# Reading an Antibody Interface on a Lysine-Rich Helix

One lysine gives this site its character. It sits on a target helix where both antibody chains reach it, with more basic residues close by and a greasy patch beyond. The target is a pentatricopeptide repeat-containing protein, At5g10690-like isoform X2, from Lolium perenne. The binder is an antibody Fv made of VH and VL.

Target sequence: MRRANALVAHFRQVLYEGQSVLLYNLLMKGYIKSNFPLGALTVKDEILRQGLKPDRLTYNTIIFACVKSEEIEKAFQFLKDMKEEAKRDGNPELLPDAVTYTTLLKLLKHVAGFRK

Starting binder sequence: VH: QVQLTESGPGLVAPSQSLSITCTVSGFSLTSDAVHWVRQPPGKGLEWLVVIFADGSALYNSALKSRLSISKDNSKSQVFLKMNSLQTDDTAMYYCARDDIMDYWGQGTTLTVSS VL: DIELTQSPATLSVTPGDSVSLSCRASQSVFIFLHWYQQKSHESPRLLIKYAMILESGIPSRFSGSGSGTDFTLSINSVETEDFGMYFCQQDGGLLDTFGGGTKLEIK

Co-folded model of the target and the binder:
């Protein structure tokens, strides 16, 4: 249960100074590969706690984690958050992209006839 | 059940300001965005503005200088203001819920005429 | 702004016909394209979200397809209640935009 935070603390110790959202995104992928996809959600909270801003890869990874966990409503909520943040900040680099689309297609194919 | 209801002055003279209200129920303004969309008689839909759950807003670039939006979360009301009205601002004005606009109000007609 | 071009502007059909309505975006919106129906004197109604997902309560004769820049709304066996205006809308860019609409009318 606390391995996510321990891994985050470890990465910070090793890569002190110049640390970026990139390292947290890699940790999120590690949770997913370890069959612990919901752990990725705690990493997003840590990104914010460190004063960093989630990027497109952060959102795509967390949406994928939700899809893998069959957390369909959470996946769409993160998609909504991603779009809204991009719009609020005027930041086209945060808009959903081809990876976002591919991830959502896996959801649609997994839940045939999804209508929510 | 989600409902949105627009209310406004109906008839306004040119150069004056529009103030219209969207009253919502069945959802919280702290959770979902609300859009304003207008439709001139016999014409298509024009997106105007969105106000997000956090109170920030994004405006149609062509109309940004004349539009402002605000809300009162506790009263479940969203307020649209448009300045310097002209006759081509005559339209039906709708509010709609969420990023995909899954629920719409019935609309309120604004006529700008001298 | 991402421009949406709908064609044809008007479709005249007989009930029972099957039709396809086109929406083309000036740049890719991936699947972030939605379809609305507006009958005479009514508010718009969401039909299709994310290019292909049928909104709850919408008859199964409606379907959507496409991604990127080219999108199609299909109506299999048009019913008399289907006549009206159809609009596409995108939210894949920073600002939302609507297409100009297609009028579906009785022949």
């Amino acid at each position: 249960m606390r391995r996510a935070n321990a891994l985050v603390a470890h990465f910070r110790q090793v890569l002190y100074e110049g640390q970026s959202v990139l390292l947290y995104n890699l940790l999120m992928k590690g949770y997913i590969k370890s069959n612990f996809p919901l752990g990725a959600l705690t990493v997003k909270d840590e990104i914010l706690r460190q004063g960093l801003k989630p990027d497109r890869l952060t959102y795509n990874t967390i949406i994928f984690a939700c899809v893998k966990s069959e957390e369909i409503e959470k996946a769409f909520q993160f998609l909504k958050d991603m779009k809204e943040e991009a719009k609020r900040d005027g930041n086209p680099e945060l808009l959903p992209d081809a990876v976002t689309y591919t991830t959502l297609l896996k959801l649609l194919k997994h839940v045939a006839g999804f209508r929510k | 059940q989600v409902q949105l209801t627009e209310s406004g002055p109906g008839l306004v003279a040119p150069s004056q300001s529009l103030s219209i209200t969207c009253t919502v129920s069945g959802f919280s303004l702290t959770s979902d965005a609300v859009h304003w969309v207008r439709q001139p008689p016999g014409k298509g839909l024009e997106w105007l503005v969105v106000i997000f759950a956090d109170g920030s807003a994004l405006y149609n670039s062509a109309l940004k200088s004349r539009l402002s939006i605000s809300k009162d979360n506790s009263k479940s009301q969203v307020f649209l203001k448009m300045n310097s009205l002209q006759t081509d601002d005559t339209a039906m004005y709708y509010c709609a819920r969420d990023d995909i606009m899954d629920y719409w109000g019935q609309g309120t007609t604004l006529t700008v005429s001298s | 702004d991402i421009e949406l071009t709908q064609s044809p502007a008007t479709l005249s059909v007989t009930p029972g016909d099957s039709v396809s309505l086109s929406c083309r975006a000036s740049q890719s919106v991936f699947i972030f394209l939605h379809w609305y129906q507006q009958k005479s004197h009514e508010s718009p109604r969401l039909l299709i979200k994310y290019a292909m997902i049928l909104e709850s309560g919408i008859p199964s004769r409606f379907s959507g397809s496409g991604s990127g820049t080219d999108f199609t709304l299909s109506i299999n066996s048009v019913e008399t209640e289907d006549f009206g205006m159809y609009f596409c809308q995108q939210d894949g860019g920073l600002l939302d935009t609507f297409g100009g609409g297609t009028k579906l009318e009785i022949k």

Numbering runs sequentially along each chain shown. The central lysine is target Lys87. In the starting model VH Phe52 and VH Leu58 pack against it, and VL Asp96 forms a salt bridge with it. Nearby, VH Asp32 and VH Asp98 pair with target Lys80, while VL aromatics cover target Phe76, Leu79 and Tyr101.

Structures and outcomes alike are computed, not measured, so real binding remains unknown. Each mutant is compared with the parent sequence, meaning the best design so far.

## Acidic side chains facing the basic helix

Q: VH Asp54 (CDR2) pairs with target Arg88, and VH Asp99 (CDR3) with target Lys83. Could you say whether p.Asp54Trp with p.Asp99Gly in VH is a favourable change for predicted binding?

A: No, it is strongly unfavourable in the prediction, and the parent sequence stays. Both salt bridges belong to the parent, and the model gives neither new residue a reliable position. Both edits remove a negative charge facing a basic residue, which probably hurts, though the pair can't be divided into separate effects.

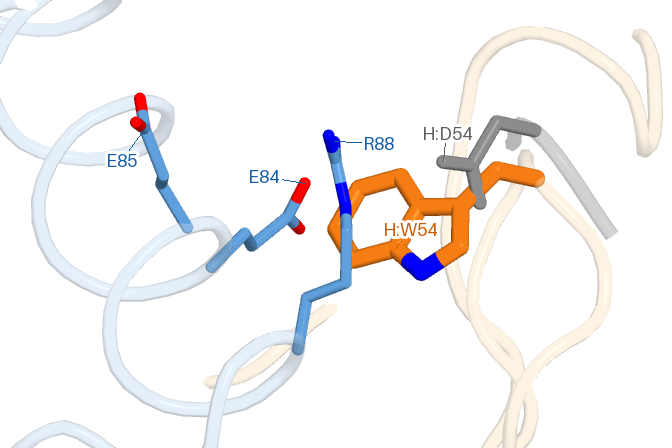
Close-up of p.Asp54Trp in VH, with the old side chain gray, the new one orange and target residues Glu84, Glu85 and Arg88 blue. These views use one predicted model apiece and draw its polar contacts as dashes; the text follows the consensus of the predictions, so the two can differ.

Q: VL Asp91 (CDR3) forms a salt bridge with target Lys83. How does the p.Asp91Asn mutant in VL compare with the parent sequence in predicted affinity?

A: It falls far short, and the edit is dropped. Asparagine is close to aspartate in size but carries no charge, so the likely loss is the attraction to Lys83. The model does not settle on a dependable placement for the new side chain.

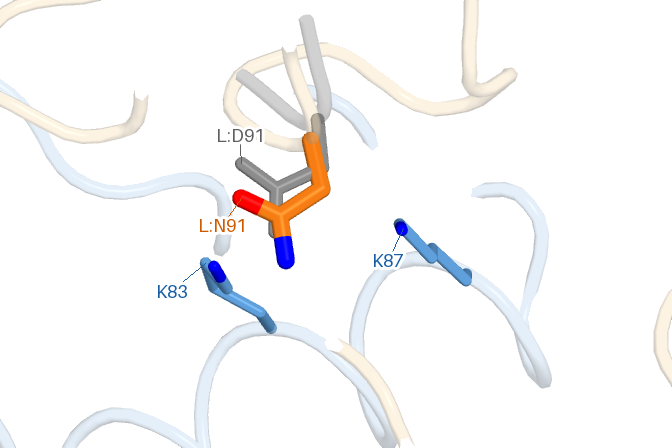
Close-up of p.Asp91Asn in VL, with target residues Lys83 and Lys87.

Q: VL Leu94, also in CDR3, packs on target Gly90, Pro92 and Leu95. Where does the mutant combining p.Asp91Glu and p.Leu94Trp in VL land relative to the parent sequence?

A: Far below it, by prediction, so the parent is unchanged. Glutamate keeps the negative charge but is longer, and tryptophan is much bulkier than leucine. Extra size at one or both positions may be the problem; neither replacement has a trustworthy modelled position, and the mutant cannot say which edit matters more.

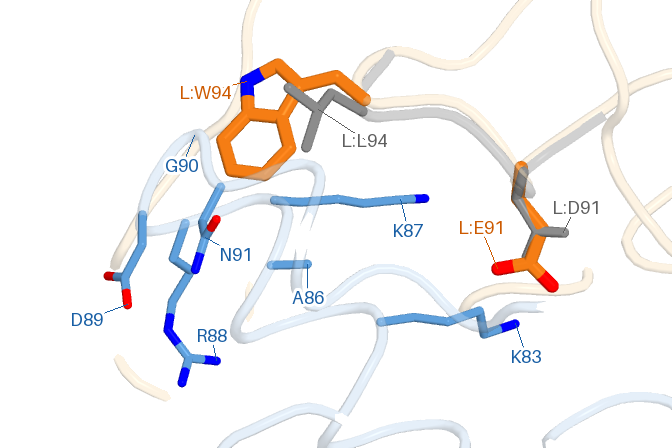
Close-up of p.Leu94Trp and p.Asp91Glu in VL, laid onto the earlier design's pose, with target residues Lys83, Ala86, Lys87, Arg88, Asp89, Gly90 and Asn91.

## The VH CDR2 edge

Q: VH Leu58 (CDR2) packs on target Lys87, while VL Gly92 (CDR3) only grazes target Leu95. With p.Leu58Tyr in VH and p.Gly92Phe in VL, is predicted binding tightened or loosened?

A: Loosened, and by a large margin; neither edit is kept. Both replacements are bulky aromatics, which may be hard to fit here. No reliable contacts are modelled for either one, and their effects can't be told apart.

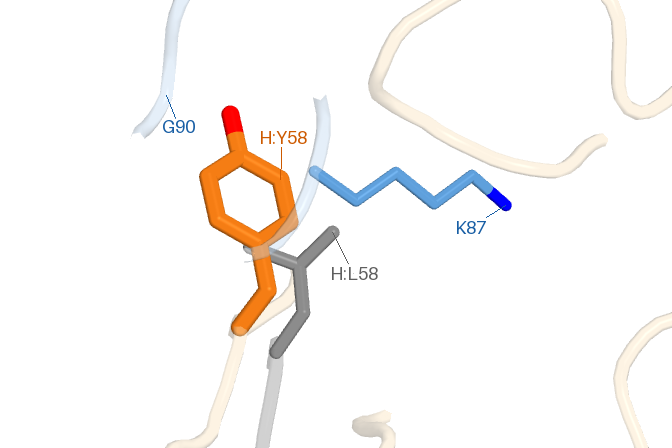
Close-up of p.Leu58Tyr in VH, with target residues Lys87 and Gly90.

Q: Now the same VH position takes a small polar residue. Does p.Leu58Asn in VH raise, lower or preserve predicted binding?

A: It raises it, and the edit joins the parent sequence. Leucine's packing on target Lys87 gives way to a hydrogen bond from the asparagine side chain to the backbone of that same lysine. As this is a single edit, the gain belongs to it, and the polar contact plausibly accounts for it.

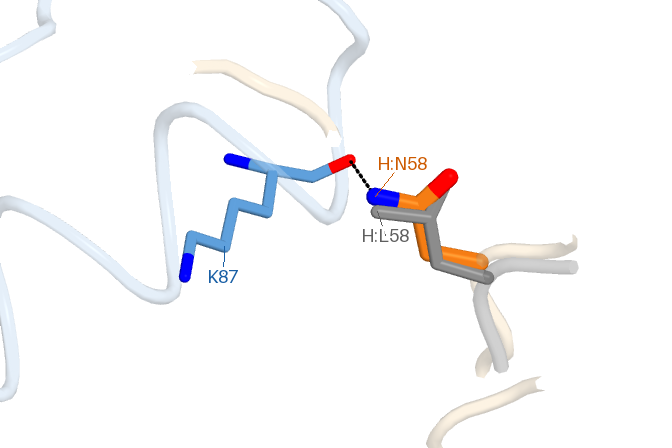
Close-up of p.Leu58Asn in VH, with target residue Lys87.

Q: VH Phe52 packs on target Glu84, Lys87 and Arg88, and VH Ser56 lightly brushes Arg88. Would the binder be expected to bind better or worse after p.Phe52Pro with p.Ser56Asp in VH?

A: Much worse, apparently, so the parent sequence stands. Proline lacks the broad aromatic surface of phenylalanine, a likely cost at a position with three target neighbours. The new aspartate has a basic residue nearby, yet neither side chain is placed dependably, and the shares of the two edits stay unknown.

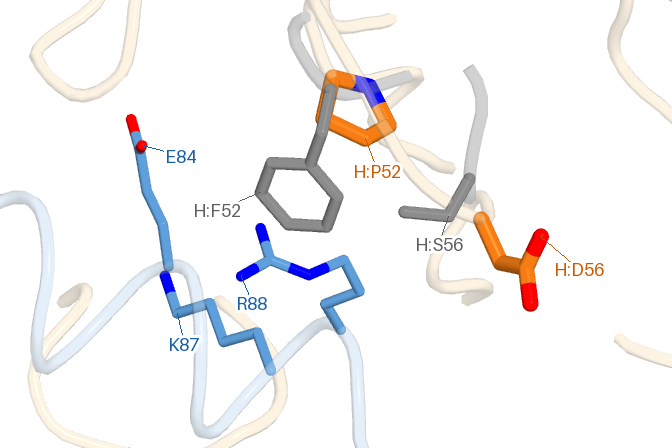
Close-up of p.Phe52Pro and p.Ser56Asp in VH, with target residues Glu84, Lys87 and Arg88.

## The VL loops over the greasy patch

Q: VL Ile53 (CDR2) packs on target Leu108 and Val111, with target Arg115 close by. Is p.Ile53Asp in VL a favourable change for predicted binding?

A: No, it is plainly unfavourable, and isoleucine stays. The aspartate does form a salt bridge with Arg115 and still touches Leu108, and VL Tyr50 gains contact with Leu108. Packing on Val111 disappears, however. A charged side chain probably suits this mostly nonpolar spot poorly, even with a basic partner.

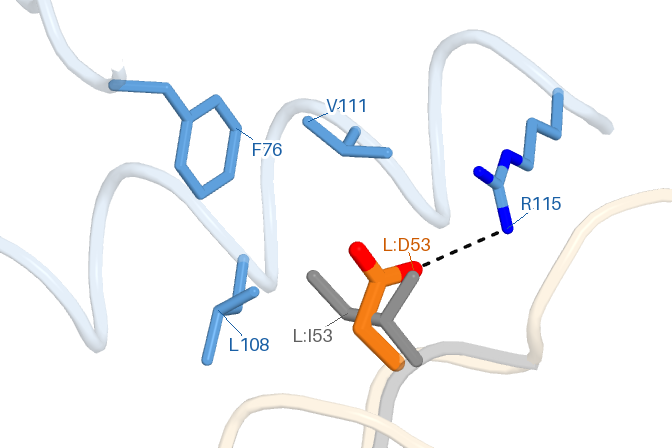
Close-up of p.Ile53Asp in VL, with target residues Phe76, Leu108, Val111 and Arg115.

Q: In the current parent sequence, VL Asp91 has its salt bridge to target Lys83 and also a hydrogen bond from its own backbone to Lys87. How does the p.Asp91Ile mutant in VL compare in predicted affinity?

A: It falls far short, and the edit is not adopted. Isoleucine is nonpolar and cannot pair with Lys83, which likely explains much of the loss. Its modelled placement is too uncertain to show what becomes of the backbone bond.

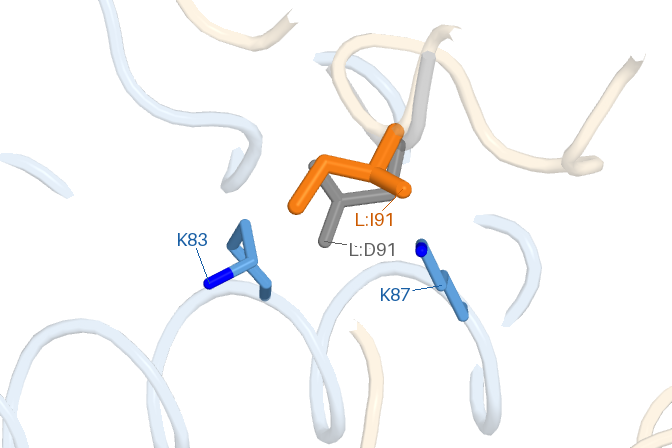
Close-up of p.Asp91Ile in VL, with target residues Lys83 and Lys87.

Q: VL Leu54 (CDR2) has no steady target contact in the parent, and VL Gly92 still only grazes target Leu95. Where does the mutant with p.Leu54Ala and p.Gly92Trp in VL land?

A: Below the parent sequence, a plain predicted loss, so both edits are left out. Alanine makes no steady contact either. Tryptophan packs on target Leu95 and Pro96 and hydrogen-bonds through its side chain to the backbone of Pro96. These contacts look like gains and do not explain the result.

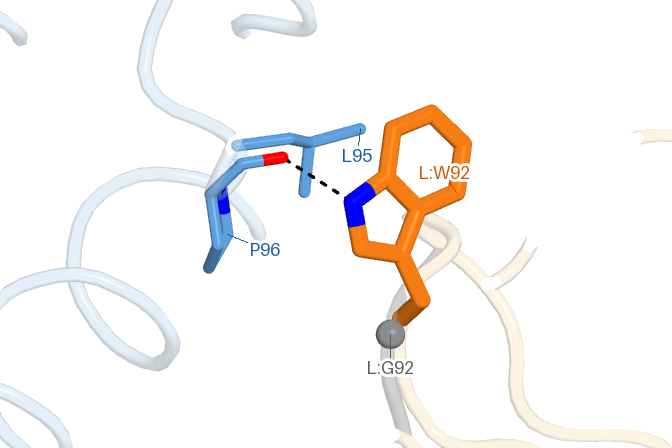
Close-up of p.Gly92Trp in VL, with target residues Leu95 and Pro96.

Q: In VL CDR1, Phe30 packs on target Asp97, Ala98 and Tyr101, and Phe32 on Leu79 and Pro96. With p.Phe30Lys and p.Phe32Leu in VL, is predicted binding tightened or loosened?

A: Seemingly neither, and the parent sequence is retained. Lys30 keeps only Tyr101, while Leu32 gives up Leu79, keeps Pro96 and picks up Lys83. VL Leu94 also trades target Ala86 for Lys87. Losses and gains may roughly cancel.

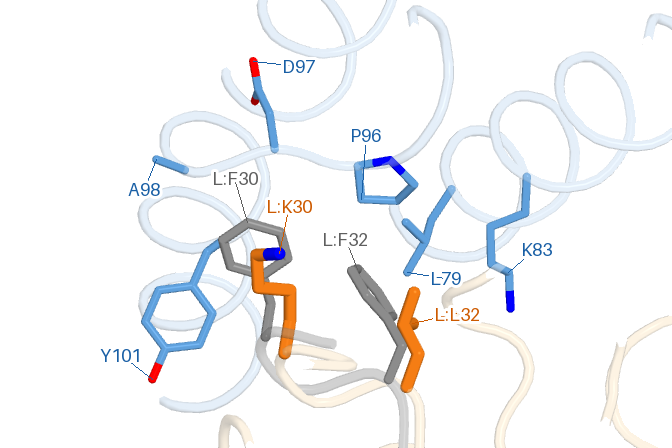
Close-up of p.Phe30Lys and p.Phe32Leu in VL, with target residues Leu79, Lys83, Pro96, Asp97, Ala98 and Tyr101.

Q: Do p.Phe30Asn and p.Asp91Tyr, together in VL, raise, lower or preserve predicted binding?

A: They lower it severely, and neither is carried forward. Phe30's packing and Asp91's salt bridge are both at stake, and the model finds no dependable position for either replacement. Tyrosine has no negative charge to offer Lys83, a probable contributor, but the share due to Asn30 is unresolved.

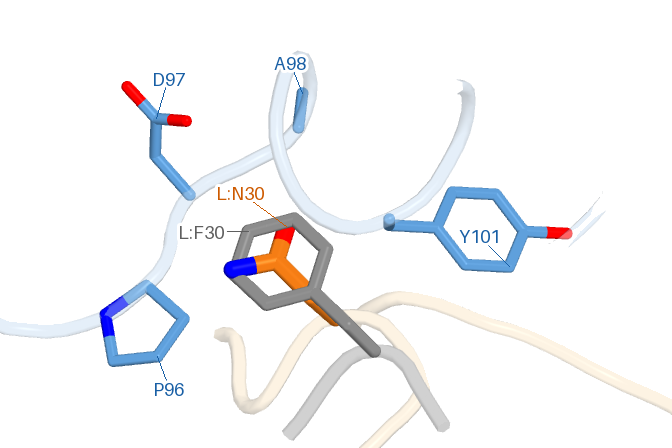
Close-up of p.Phe30Asn in VL, with target residues Pro96, Asp97, Ala98 and Tyr101.

## Back to CDR2, on both chains

Q: VH Phe52 still packs on target Glu84, Lys87 and Arg88, beside the hydrogen bond from Asn58 to the Lys87 backbone. Would the binder be expected to bind better or worse after p.Phe52Arg with p.Asn58Tyr in VH?

A: Much worse, so the parent keeps both residues. Arginine brings positive charge towards Lys87 and Arg88, which may repel it, though Glu84 is also near. Neither new side chain is placed reliably, and the two effects remain entangled.

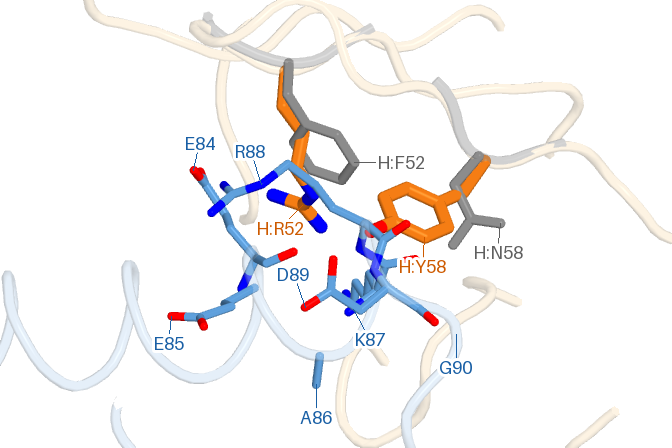
Close-up of p.Phe52Arg and p.Asn58Tyr in VH, laid onto the earlier design's pose, with target residues Glu84, Glu85, Ala86, Lys87, Arg88, Asp89 and Gly90.

Q: VL Ile31 (CDR1) packs on target Tyr101 and Leu108. Is p.Phe52Ile in VH, joined by p.Ile31Pro in VL, favourable for predicted binding?

A: No, it is strongly unfavourable, and the parent sequence is unchanged. Isoleucine is nonpolar but not aromatic, so it may not replace phenylalanine's broad surface. Proline could equally be to blame, since the model leaves both new residues without a dependable position.

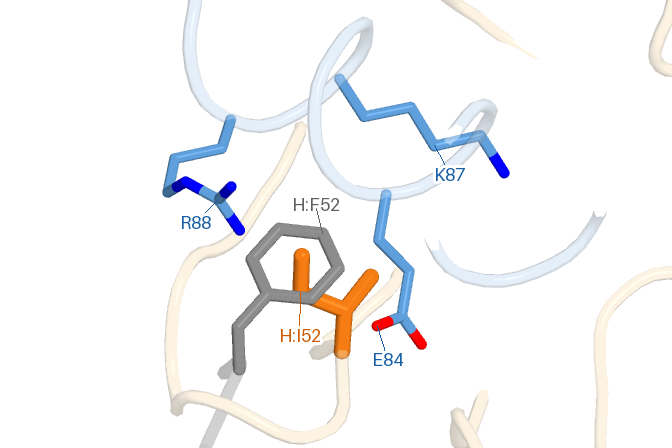
Close-up of p.Phe52Ile in VH, with target residues Glu84, Lys87 and Arg88.

Q: VH Ser56 brushes target Arg88, and VL Ile53 packs on Leu108 and Val111. How does the mutant with p.Ser56Gly in VH and p.Ile53Met in VL compare in predicted affinity?

A: It outperforms the parent sequence, and both edits are carried forward. Met53 keeps its two contacts and adds target Phe76, while Gly56 still merely brushes Arg88. VH Asp54 gains packing on Arg88, but VH Phe52 loses Lys87. Methionine's longer nonpolar side chain may help, though the pair shares the credit.

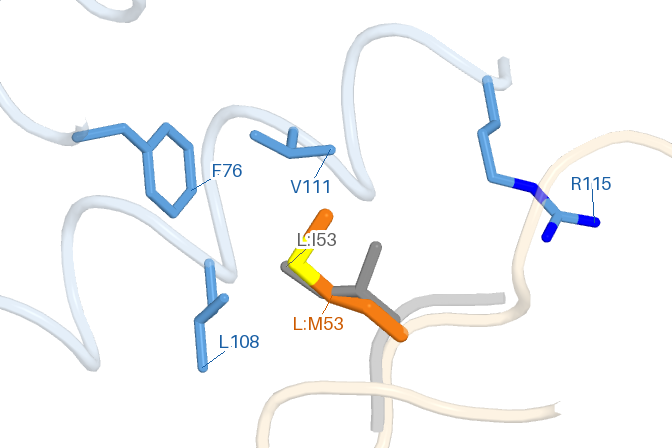
Close-up of p.Ile53Met in VL, with target residues Phe76, Leu108, Val111 and Arg115.

## The VL CDR1 and CDR2 surface

Q: In the new parent, VL Ile31 packs on target Tyr101, Leu104 and Leu108. Where does the p.Ile31Val mutant in VL land?

A: About on par in the prediction, and isoleucine stays. Valine is slightly smaller but equally nonpolar, and it keeps all three contacts, in line with the unchanged outcome.

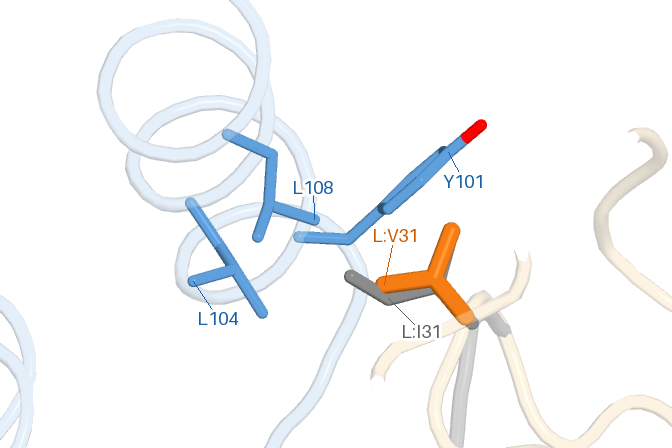
Close-up of p.Ile31Val in VL, with target residues Tyr101, Leu104 and Leu108.

Q: VL Phe32 packs on target Leu79, Lys83, Pro96 and Leu104, and VL Tyr50 on Phe76, Leu79 and Leu108. With p.Phe32Trp and p.Tyr50Ile in VL, is predicted binding tightened or loosened?

A: Loosened, by a wide margin, so neither edit enters the parent. Tryptophan is larger than phenylalanine, and isoleucine lacks tyrosine's aromatic ring. Either change could disturb this shared surface; no reliable new contacts exist to separate them.

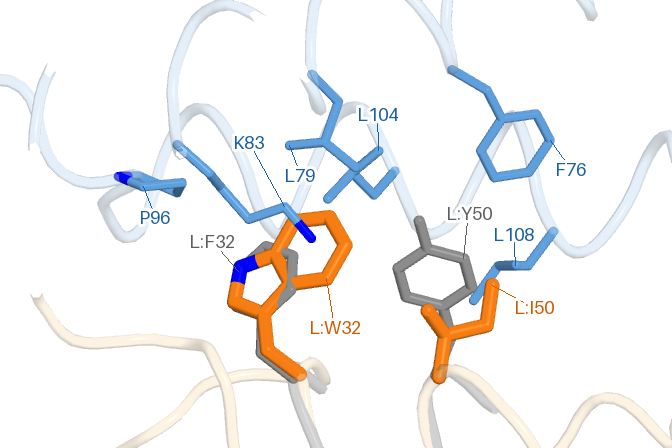
Close-up of p.Phe32Trp and p.Tyr50Ile in VL, laid onto the earlier design's pose, with target residues Phe76, Leu79, Lys83, Pro96, Leu104 and Leu108.

Q: VL Phe30 packs on target Asp97, Ala98 and Tyr101, while VL Leu95 (CDR3) has no steady target contact. Do p.Phe30Tyr and p.Leu95Arg in VL raise, lower or preserve predicted binding?

A: They raise it, and both edits are kept. Tyr30 retains all three contacts and adds a side-chain hydrogen bond to the backbone of Ala98, a plausible source of the gain. Arg95 makes no steady contact, but its contribution isn't isolated. VH Phe52 regains Lys87, and VH Asn58 hydrogen-bonds to that lysine's backbone.

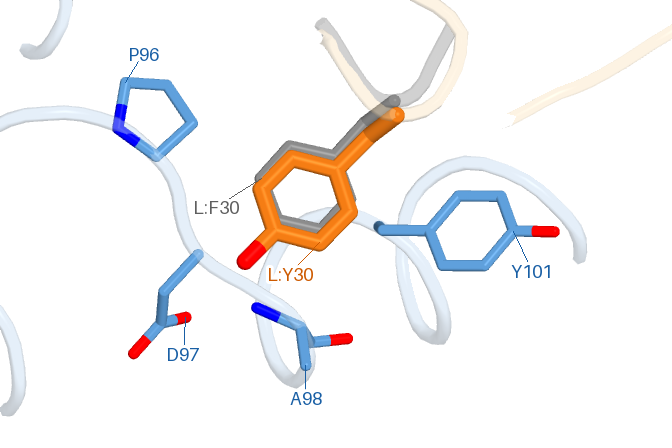
Close-up of p.Phe30Tyr in VL, with target residues Pro96, Asp97, Ala98 and Tyr101.

## What this target wants from a binder

This last mutant is the overall best, and it is predicted to be far better than the start. It carries p.Leu58Asn and p.Ser56Gly in VH, with p.Phe30Tyr, p.Ile53Met and p.Leu95Arg in VL.

Final binder sequence: VH: QVQLTESGPGLVAPSQSLSITCTVSGFSLTSDAVHWVRQPPGKGLEWLVVIFADGGANYNSALKSRLSISKDNSKSQVFLKMNSLQTDDTAMYYCARDDIMDYWGQGTTLTVSS VL: DIELTQSPATLSVTPGDSVSLSCRASQSVYIFLHWYQQKSHESPRLLIKYAMMLESGIPSRFSGSGSGTDFTLSINSVETEDFGMYFCQQDGGLRDTFGGGTKLEIK

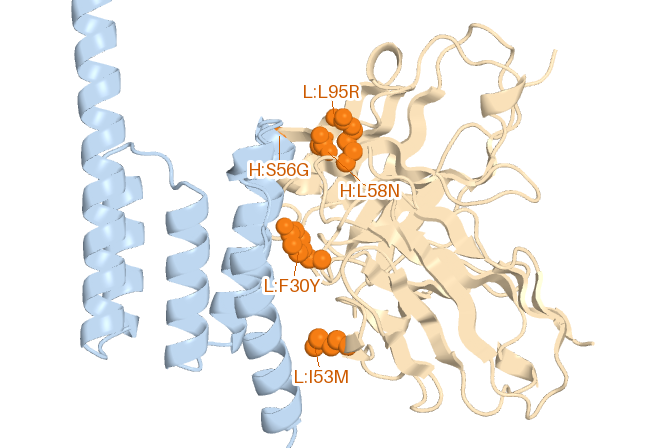
The whole final complex, with the target pale blue, the binder pale orange and the side chains that differ from the start shown as orange spheres.

The predictions favor acids facing the basic helix. VL Asp91 is the clearest case: neutral Asn and Ile each fail alone, while Glu fails only alongside another edit, so its own effect is open. VH Asp54 and Asp99 are lost only together. VH Asp32, VH Asp98 and VL Asp96 also form salt bridges with lysines, but are never tested.

At VH position 52 the predictions favor phenylalanine; Pro, Arg and Ile all do badly, though always in company. Position 58 favors small, polar Asn over Leu, and Tyr fares poorly in two paired mutants.

Across the greasy patch, VL position 53 suits a nonpolar side chain and not Asp. Position 31 accepts Ile or Val. Position 30 seems to suit Tyr, which packs and hydrogen-bonds, and aromatics at 32 and 50 are the safer choice, although Leu32 is tolerated beside Lys30. What to avoid is neutralizing Asp91, placing charge at VL 53, and assuming that an added contact, as with Trp92, must improve predicted binding.